# A nanobody against an archaeal DUF3850 protein

The target was a DUF3850 domain-containing protein from an archaeon. The site lay across its β-strands and adjoining loops, where hydrophobic side chains sat among charged ones.

Target sequence: MIIHELKTVNPYFNDIWNRIKNFDVRLNDRDFKVNDYVLLREFDPTTLNKYLFREILCRIYYIFKDSKFLKKNIIIIGIHIIEKVRLK

Starting nanobody: QVQLQESGGGLVQPGGSLRLSCAASGSISRILITGWYRQTPGNQRELVATIDFDDIIEYADSLKGRFTISRENAENTVYLQMNSLKPEDTAIYYCKYKARPRGRLYRDYWGQGTQVTVSS

Modelled complex:
Amino acid sequence: MIIHELKTVNPYFNDIWNRIKNFDVRLNDRDFKVNDYVLLREFDPTTLNKYLFREILCRIYYIFKDSKFLKKNIIIIGIHIIEKVRLK
Amino acid sequence: QVQLQESGGGLVQPGGSLRLSCAASGSISRILITGWYRQTPGNQRELVATIDFDDIIEYADSLKGRFTISRENAENTVYLQMNSLKPEDTAIYYCKYKARPRGRLYRDYWGQGTQVTVSS
């Protein structure tokens, strides 16, 4: 079991923070496994190009990949929130 | 700051048992994953076992059934019970914590290592 640190941009970060969505869609660029952790780090890729002040620790409970309904190398991970953190 | 202290290693005869312990001290906000690794000279550290905060456990396939990992939350301590020890289990055993100190990001913390020697 490992922690995957992931840059997560809005509105998707905020939707997970507010418990509106419980999944994340991204490139399958590492070995995601059920029961691994993801640390979602709020990130502004445009104006600031830096991390902001919120994080969400989640556990992966579901993995959907390698399907004809997805573009190549796209993964969907189902996540449960363990802890929400404000750094400032 | 997080510090780890390992104990319980030593010399044991084949077929014997040892119980390793590793206690974490310092200002710790959350311990997420704890585990044991071992290393022989000239080789990389290899996984022995991990346990997370939800008590989900992983063992190296070759060690399943002989080794048992457990933890005690009140003391921030993780244990490795090693039974039916064989000479090939001779190694330095390291505990590892993946933990968040207060006001910090998650980091890996390693113990100093404890020698386990299995020989007649």
């Amino acid at each position: 079991m490992i922690i995957h640190e992931l840059k997560t941009v809005n509105p998707y970060f905020n939707d997970i923070w507010n418990r509106i969505k419980n999944f994340d869609v991204r490139l399958n660029d590492r070995d995601f496994k059920v029961n691994d952790y993801v640390l979602l780090r709020e990130f502004d890729p445009t104006t600031l190009n830096k991390y902001l002040f919120r994080e969400i620790l989640c556990r992966i409970y579901y993995i959907f990949k390698d399907s004809k309904f997805l573009k190549k190398n796209i993964i969907i991970i189902g996540i449960h929130i363990i802890e929400k953190v404000r750094l400032k | 700051q997080v510090q780890l202290q390992e104990s319980g290693g030593g010399l044991v005869q084949p077929g014997g048992s040892l119980r390793l312990s590793c206690a974490a001290s310092g200002s710790i906000s959350r311990i997420l994953i704890t585990g044991w690794y071992r290393q022989t000279p000239g080789n990389q550290r290899e996984l022995v076992a991990t346990i997370d905060f939800d008590d989900i456990i992983e063992y190296a396939d070759s060690l399943k059934g002989r080794f048992t990992i457990s933890r005690e939350n009140a003391e921030n301590t993780v244990y490795l019970q090693m039974n039916s020890l064989k000479p090939e289990d001779t190694a330095i055993y390291y505990c590892k914590y993946k933990a968040r100190p207060r006001g910090r990001l998650y980091r890996d913390y390693w113990g100093q290592g404890t020698q386990v020697t299995v020989s007649s």

Numbering runs sequentially along each chain, not by an antibody scheme. All structures and all effects of sequence changes were computed, not measured. Each candidate was made from, and compared with, the best design so far: the incumbent.

## CDR3 and the hydrophobic strands

The predicted outcome of K98F, in CDR3, was a gain in binding. Lysine and phenylalanine both packed against target I3, but an uncharged ring probably suited that greasy surface better. Binder I33 now reached I3 and binder L105 met target E55 and V85, while binder F53 left target I82. This became the incumbent.

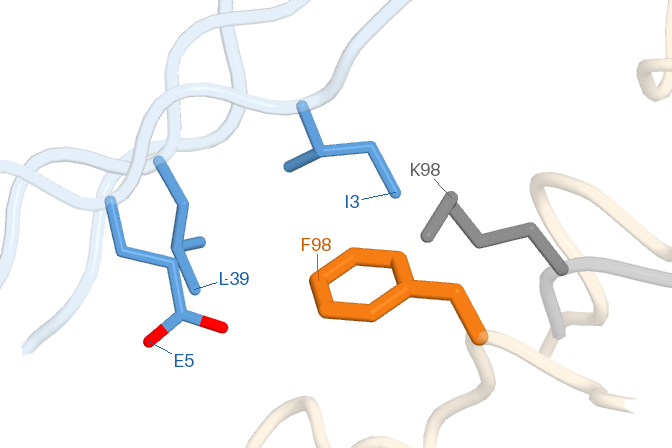
K98F beside target I3, E5 and L39, with the old side chain gray, the new one orange and target residues blue. The close-ups each come from a single predicted structure, whose polar contacts are dashed; only those that persist from model to model count as bonds in the text.

L32I in CDR1 and Y106W in CDR3 together gave better predicted binding, and both were kept. Position 32 still lay against target Y37 and L57. Tryptophan covered target L39, L57 and E83 as tyrosine had, without its hydrogen bonds. Binder F98 extended to L57 and binder F53 regained target I82, suggesting a snugger fit, though neither substitution could be credited alone.

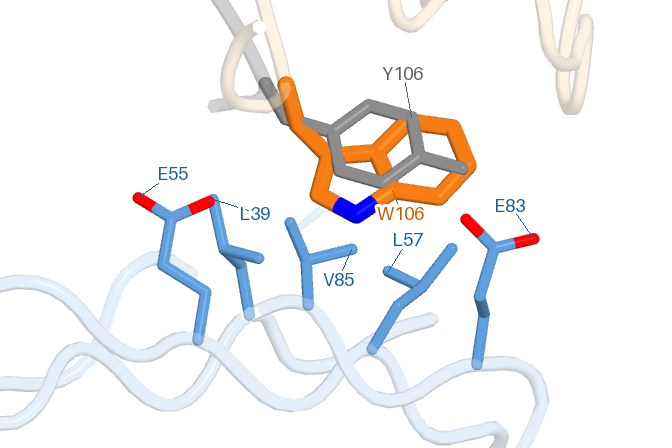
Y106W with target L39, E55, L57, E83 and V85.

F98R was expected to weaken binding severely, and was dropped. Phenylalanine had rested on target I3 and L57; with arginine, no reliable bound arrangement emerged. Forcing a charge against that hydrophobic patch was a plausible cause.

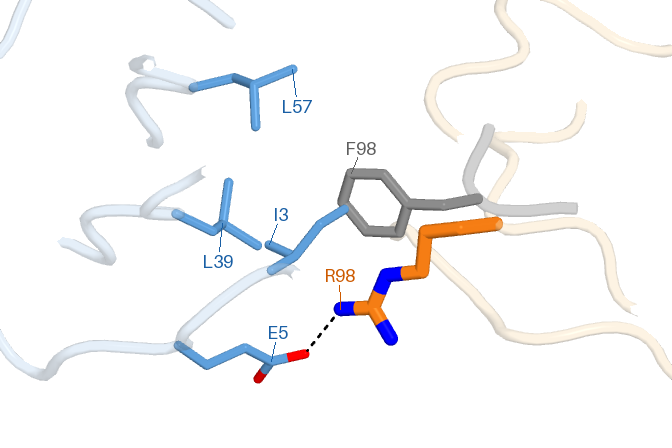
F98R with target I3, E5, L39 and L57.

## The rim of the site

With I56R in CDR2, the nanobody was predicted to outperform the incumbent, and replaced it. Arginine kept isoleucine's contact with target M1 and added N35, while binder W106 settled against target E55. A long, polar-tipped side chain may have suited this edge, although its charge came close to target R59.

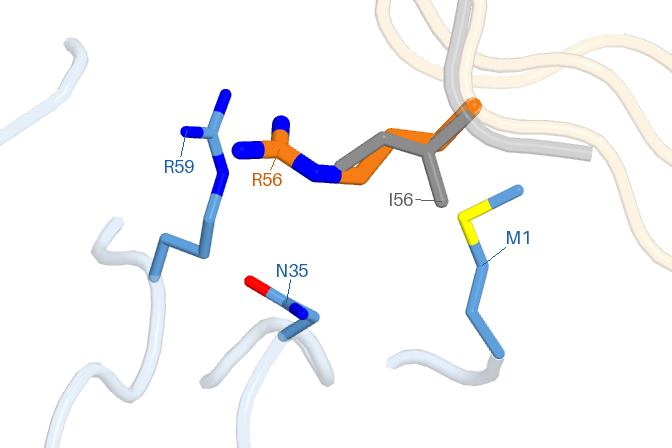
I56R with target M1, N35 and R59.

According to the prediction, the CDR1 variant carrying R30S and I32Y bound worse, so it was set aside. Serine barely reached target E83, with which arginine had formed a salt bridge. Tyrosine gave up target Y37, kept L57, and gained I82 and a hydrogen bond to E83. Either the lost ion pair or the shifted packing could have been responsible.

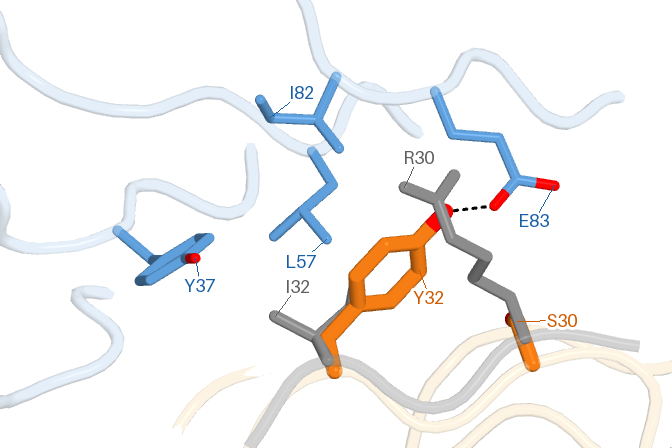
I32Y and R30S with target Y37, L57, I82 and E83.

The binder bearing R56G, R100A and L105G was predicted to hold the target far more weakly and was discarded. Position 56 withdrew from target N35 and nearly from M1. In CDR3, position 100 lost its salt bridge to target E83 and its packing on V85, and position 105 only grazed the surface leucine had covered. So much side chain went at once that the loss could not be apportioned.

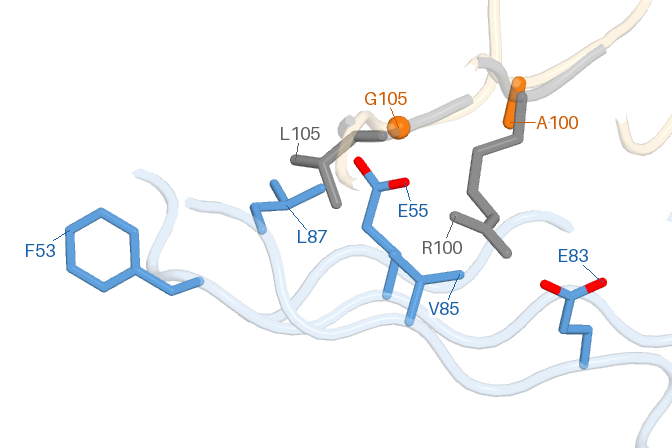
L105G and R100A with target F53, E55, E83, V85 and L87.

G103E, in CDR3, produced no real change in predicted binding and was not adopted. Both residues merely brushed target L87, so the added charge presumably had little to interact with.

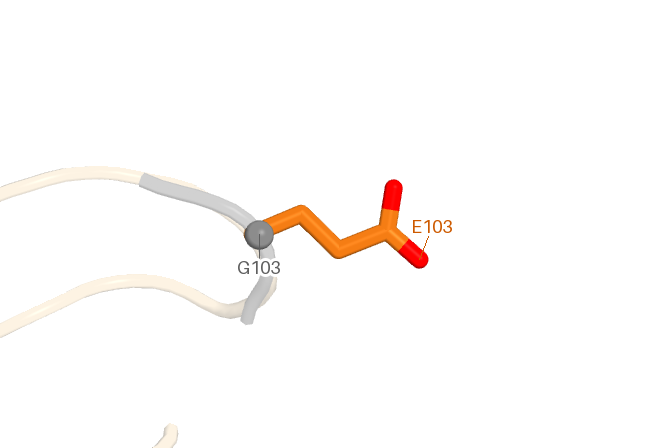
G103E, with no target residue close enough to be drawn.

The combination of D54E in CDR2 with R102I and D108N in CDR3 came out ahead in predicted binding and became the incumbent. Glutamate preserved the salt bridge to target R59, position 102 made no lasting contact either way, and N108 just reached target I3 and E5. Binder R56 lost target N35. Removing an acid near E5 may have helped, but the contacts offered no clear explanation.

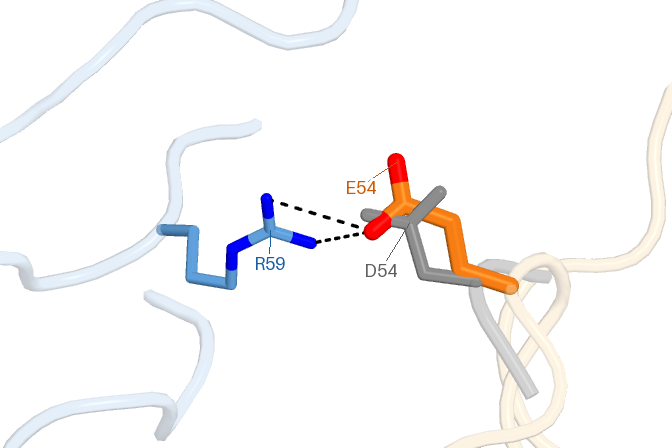
D54E with target R59.

## Around target R59 and E83

D52V with R56M, both in CDR2, was expected to weaken binding greatly and was rejected. Valine still touched target M1 and Y37 but could not make aspartate's hydrogen bond to Y37, and methionine moved from M1 to target R59. Binder I32 and I33 left Y37, and binder E54 lost its bridge to R59. Binder R107 paired with target E55, though close to the like charge of target R41. The pair seemed to unsettle the whole region around Y37.

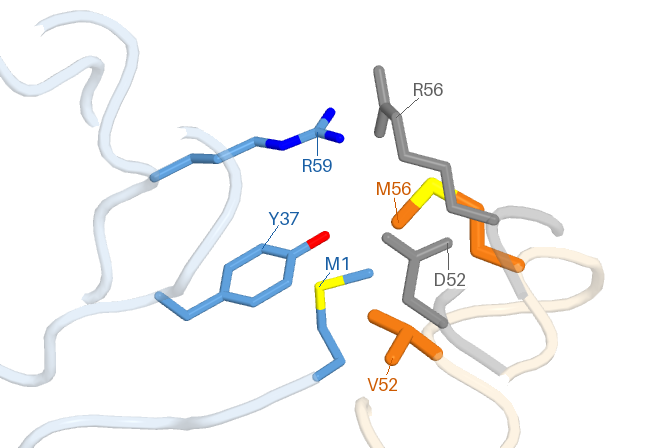
D52V and R56M with target M1, Y37 and R59.

R100M was predicted to underperform the incumbent, which stayed. Methionine retained the packing on target V85 but not the salt bridge to E83. This single substitution suggested that the charge mattered, beyond the side chain's length.

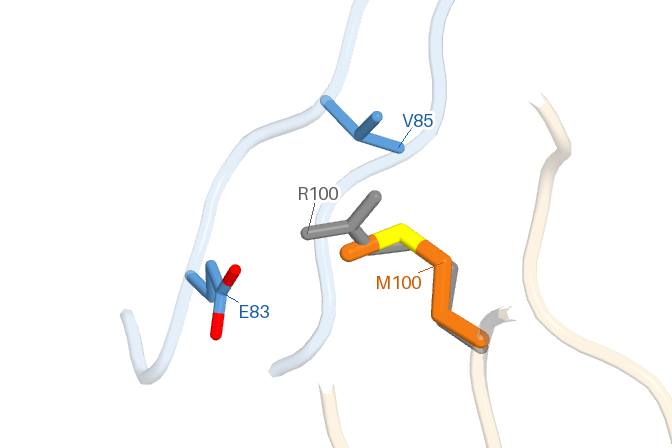
R100M with target E83 and V85.

In the prediction, the variant with R30A and E54G bound far worse, and it was dropped. Alanine could not bridge to target E83, nor glycine to target R59, and binder W106 slipped off target E55. Losing charge pairing in both CDR1 and CDR2 was the likely cause, though the shares were unknown.

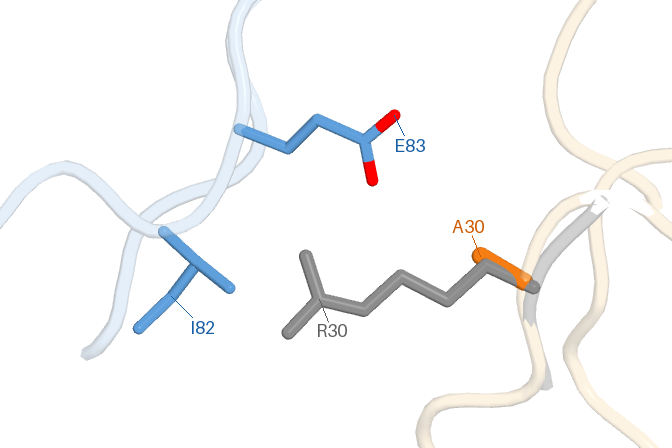
R30A with target I82 and E83.

The nanobody bearing L105V was predicted to bind less well and was not kept. The shorter valine still met target E55 and L87 but lost V85, and neighboring binder W106 lost E55. Leucine's reach appeared necessary to fill this corner.

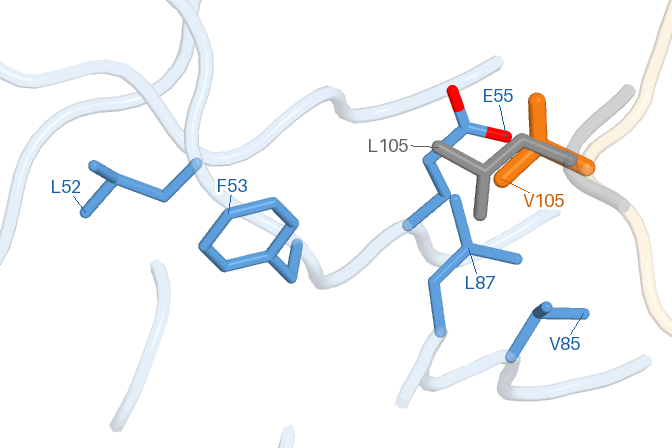
L105V with target L52, F53, E55, V85 and L87.

## The aromatic positions and their neighbors

The reversion W106Y left predicted binding essentially unchanged, and tryptophan stayed. Both rings covered target L39, L57 and E83, and both residues made a backbone hydrogen bond to target E55. Tyrosine traded packing on E55 for V85 and a hydrogen bond to E83, apparently an even exchange. This hinted that L32I had contributed to the earlier gain, although the background had since changed.

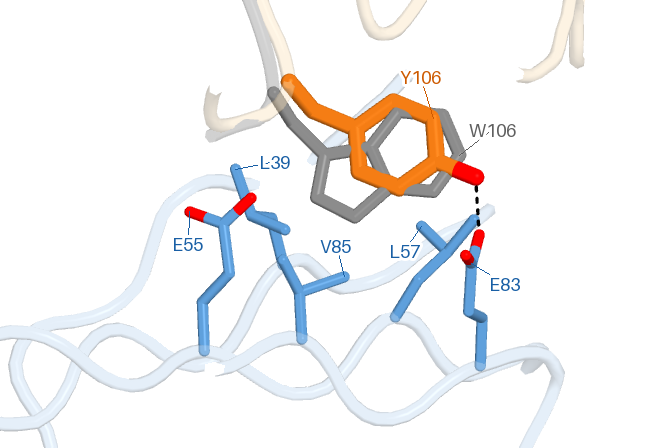
W106Y with target L39, E55, L57, E83 and V85.

R30G, I32E and R100N together fell far behind the incumbent in predicted binding and were discarded. No arginine remained to pair with target E83, and glutamate made no stable contact where isoleucine had packed on target Y37 and L57. Binder I31 met target I82 and binder W106 met V85, but binder E58 approached the like charge of target D36. Lost charge pairing and an acid facing hydrophobic surface could both have hurt.

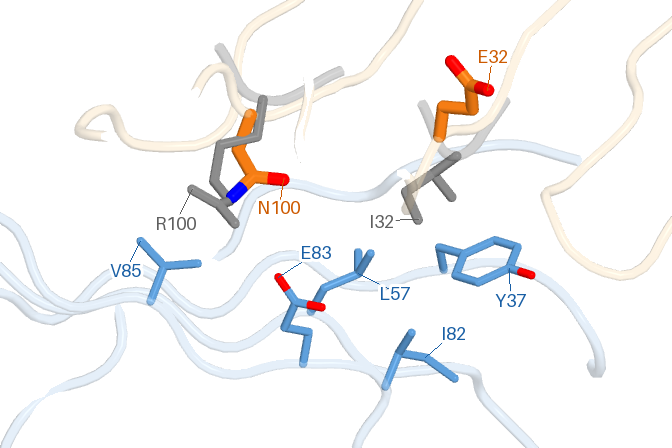
R100N and I32E with target Y37, L57, I82, E83 and V85.

F98L was expected to weaken binding sharply and was rejected. Phenylalanine by now spanned target I3, L39 and L57, whereas leucine reached only I3, and binder W106 lost target E55. Hydrophobicity alone seemed insufficient without the ring's breadth.

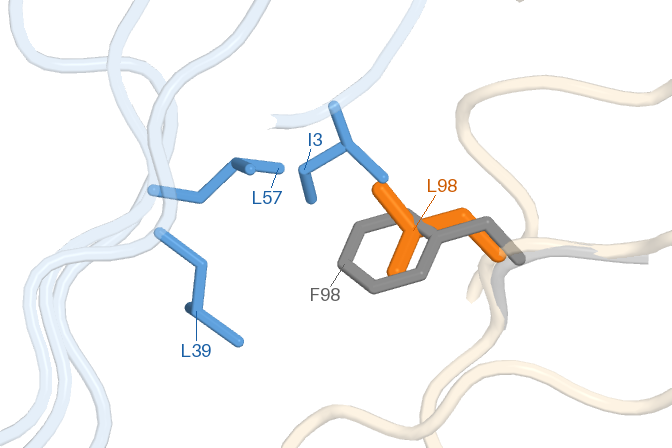
F98L with target I3, L39 and L57.

F98V was also predicted to underperform, less severely, and phenylalanine stayed. Valine likewise touched only target I3. Binder I33 gained target I2, but binder E58 lost its packing on target M1, and binder W106 left target E55 and E83. The contacts did not explain why the smaller valine cost less than leucine.

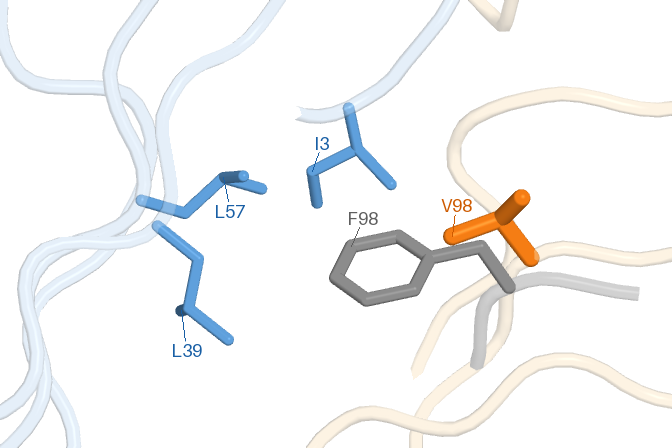
F98V with target I3, L39 and L57.

According to the prediction, the variant with F53Y and I57V in CDR2 and N108S in CDR3 bound about as well as the incumbent, which remained. Tyrosine kept target Y37 but lost I82. Binder position 57 still only grazed target M1, and serine only brushed target E5. These were probably mild changes at the periphery.

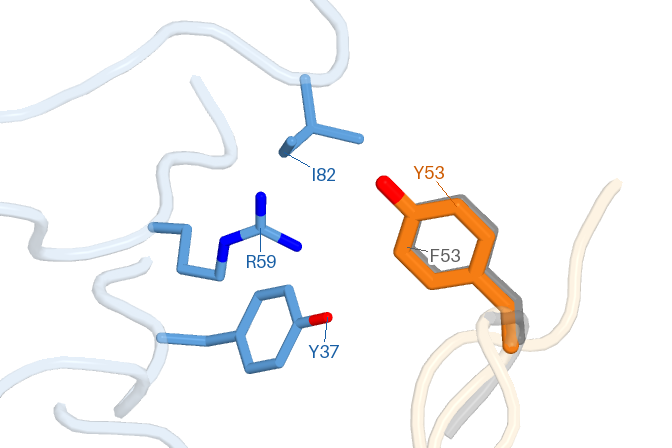
F53Y with target Y37, R59 and I82.

## The interface as a whole

The best design carried L32I, D54E, I56R, K98F, R102I, Y106W and D108N. It was predicted to bind far better than the starting nanobody, with a confidently modelled interface.

Final nanobody: QVQLQESGGGLVQPGGSLRLSCAASGSISRIIITGWYRQTPGNQRELVATIDFEDRIEYADSLKGRFTISRENAENTVYLQMNSLKPEDTAIYYCKYFARPIGRLWRNYWGQGTQVTVSS

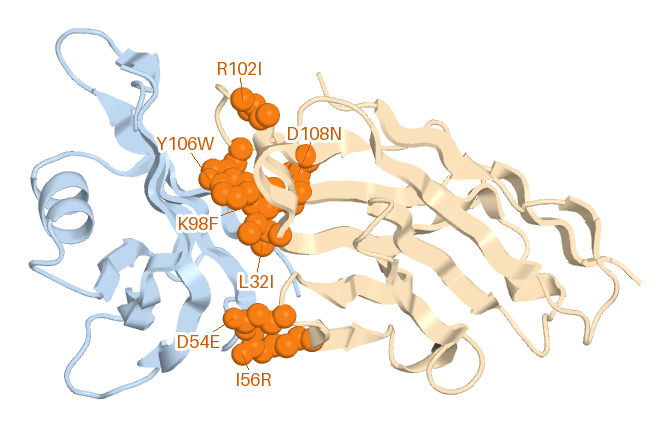
The final complex, with the target pale blue, the binder pale orange and side chains that differ from the start as orange spheres.

The predictions favored aromatic cover for the target's I3, L39 and L57: phenylalanine at binder position 98, and tryptophan or tyrosine at 106. Beside these, they favored leucine at 105, reaching target V85 and L87, and isoleucine at 32, against target Y37 and L57.

Around that core, they favored arginine at binder position 100 for target E83, and arginine over isoleucine at 56, beside target M1. On the less direct evidence of combined substitutions, they also favored binder R30 for E83, an acid at 54 for target R59, and binder D52 for its hydrogen bond to target Y37. Binder position 103 tolerated glutamate. The changes to avoid were a charged or smaller side chain at 98, a shorter one at 105, and removal of the partners of target E83 and R59.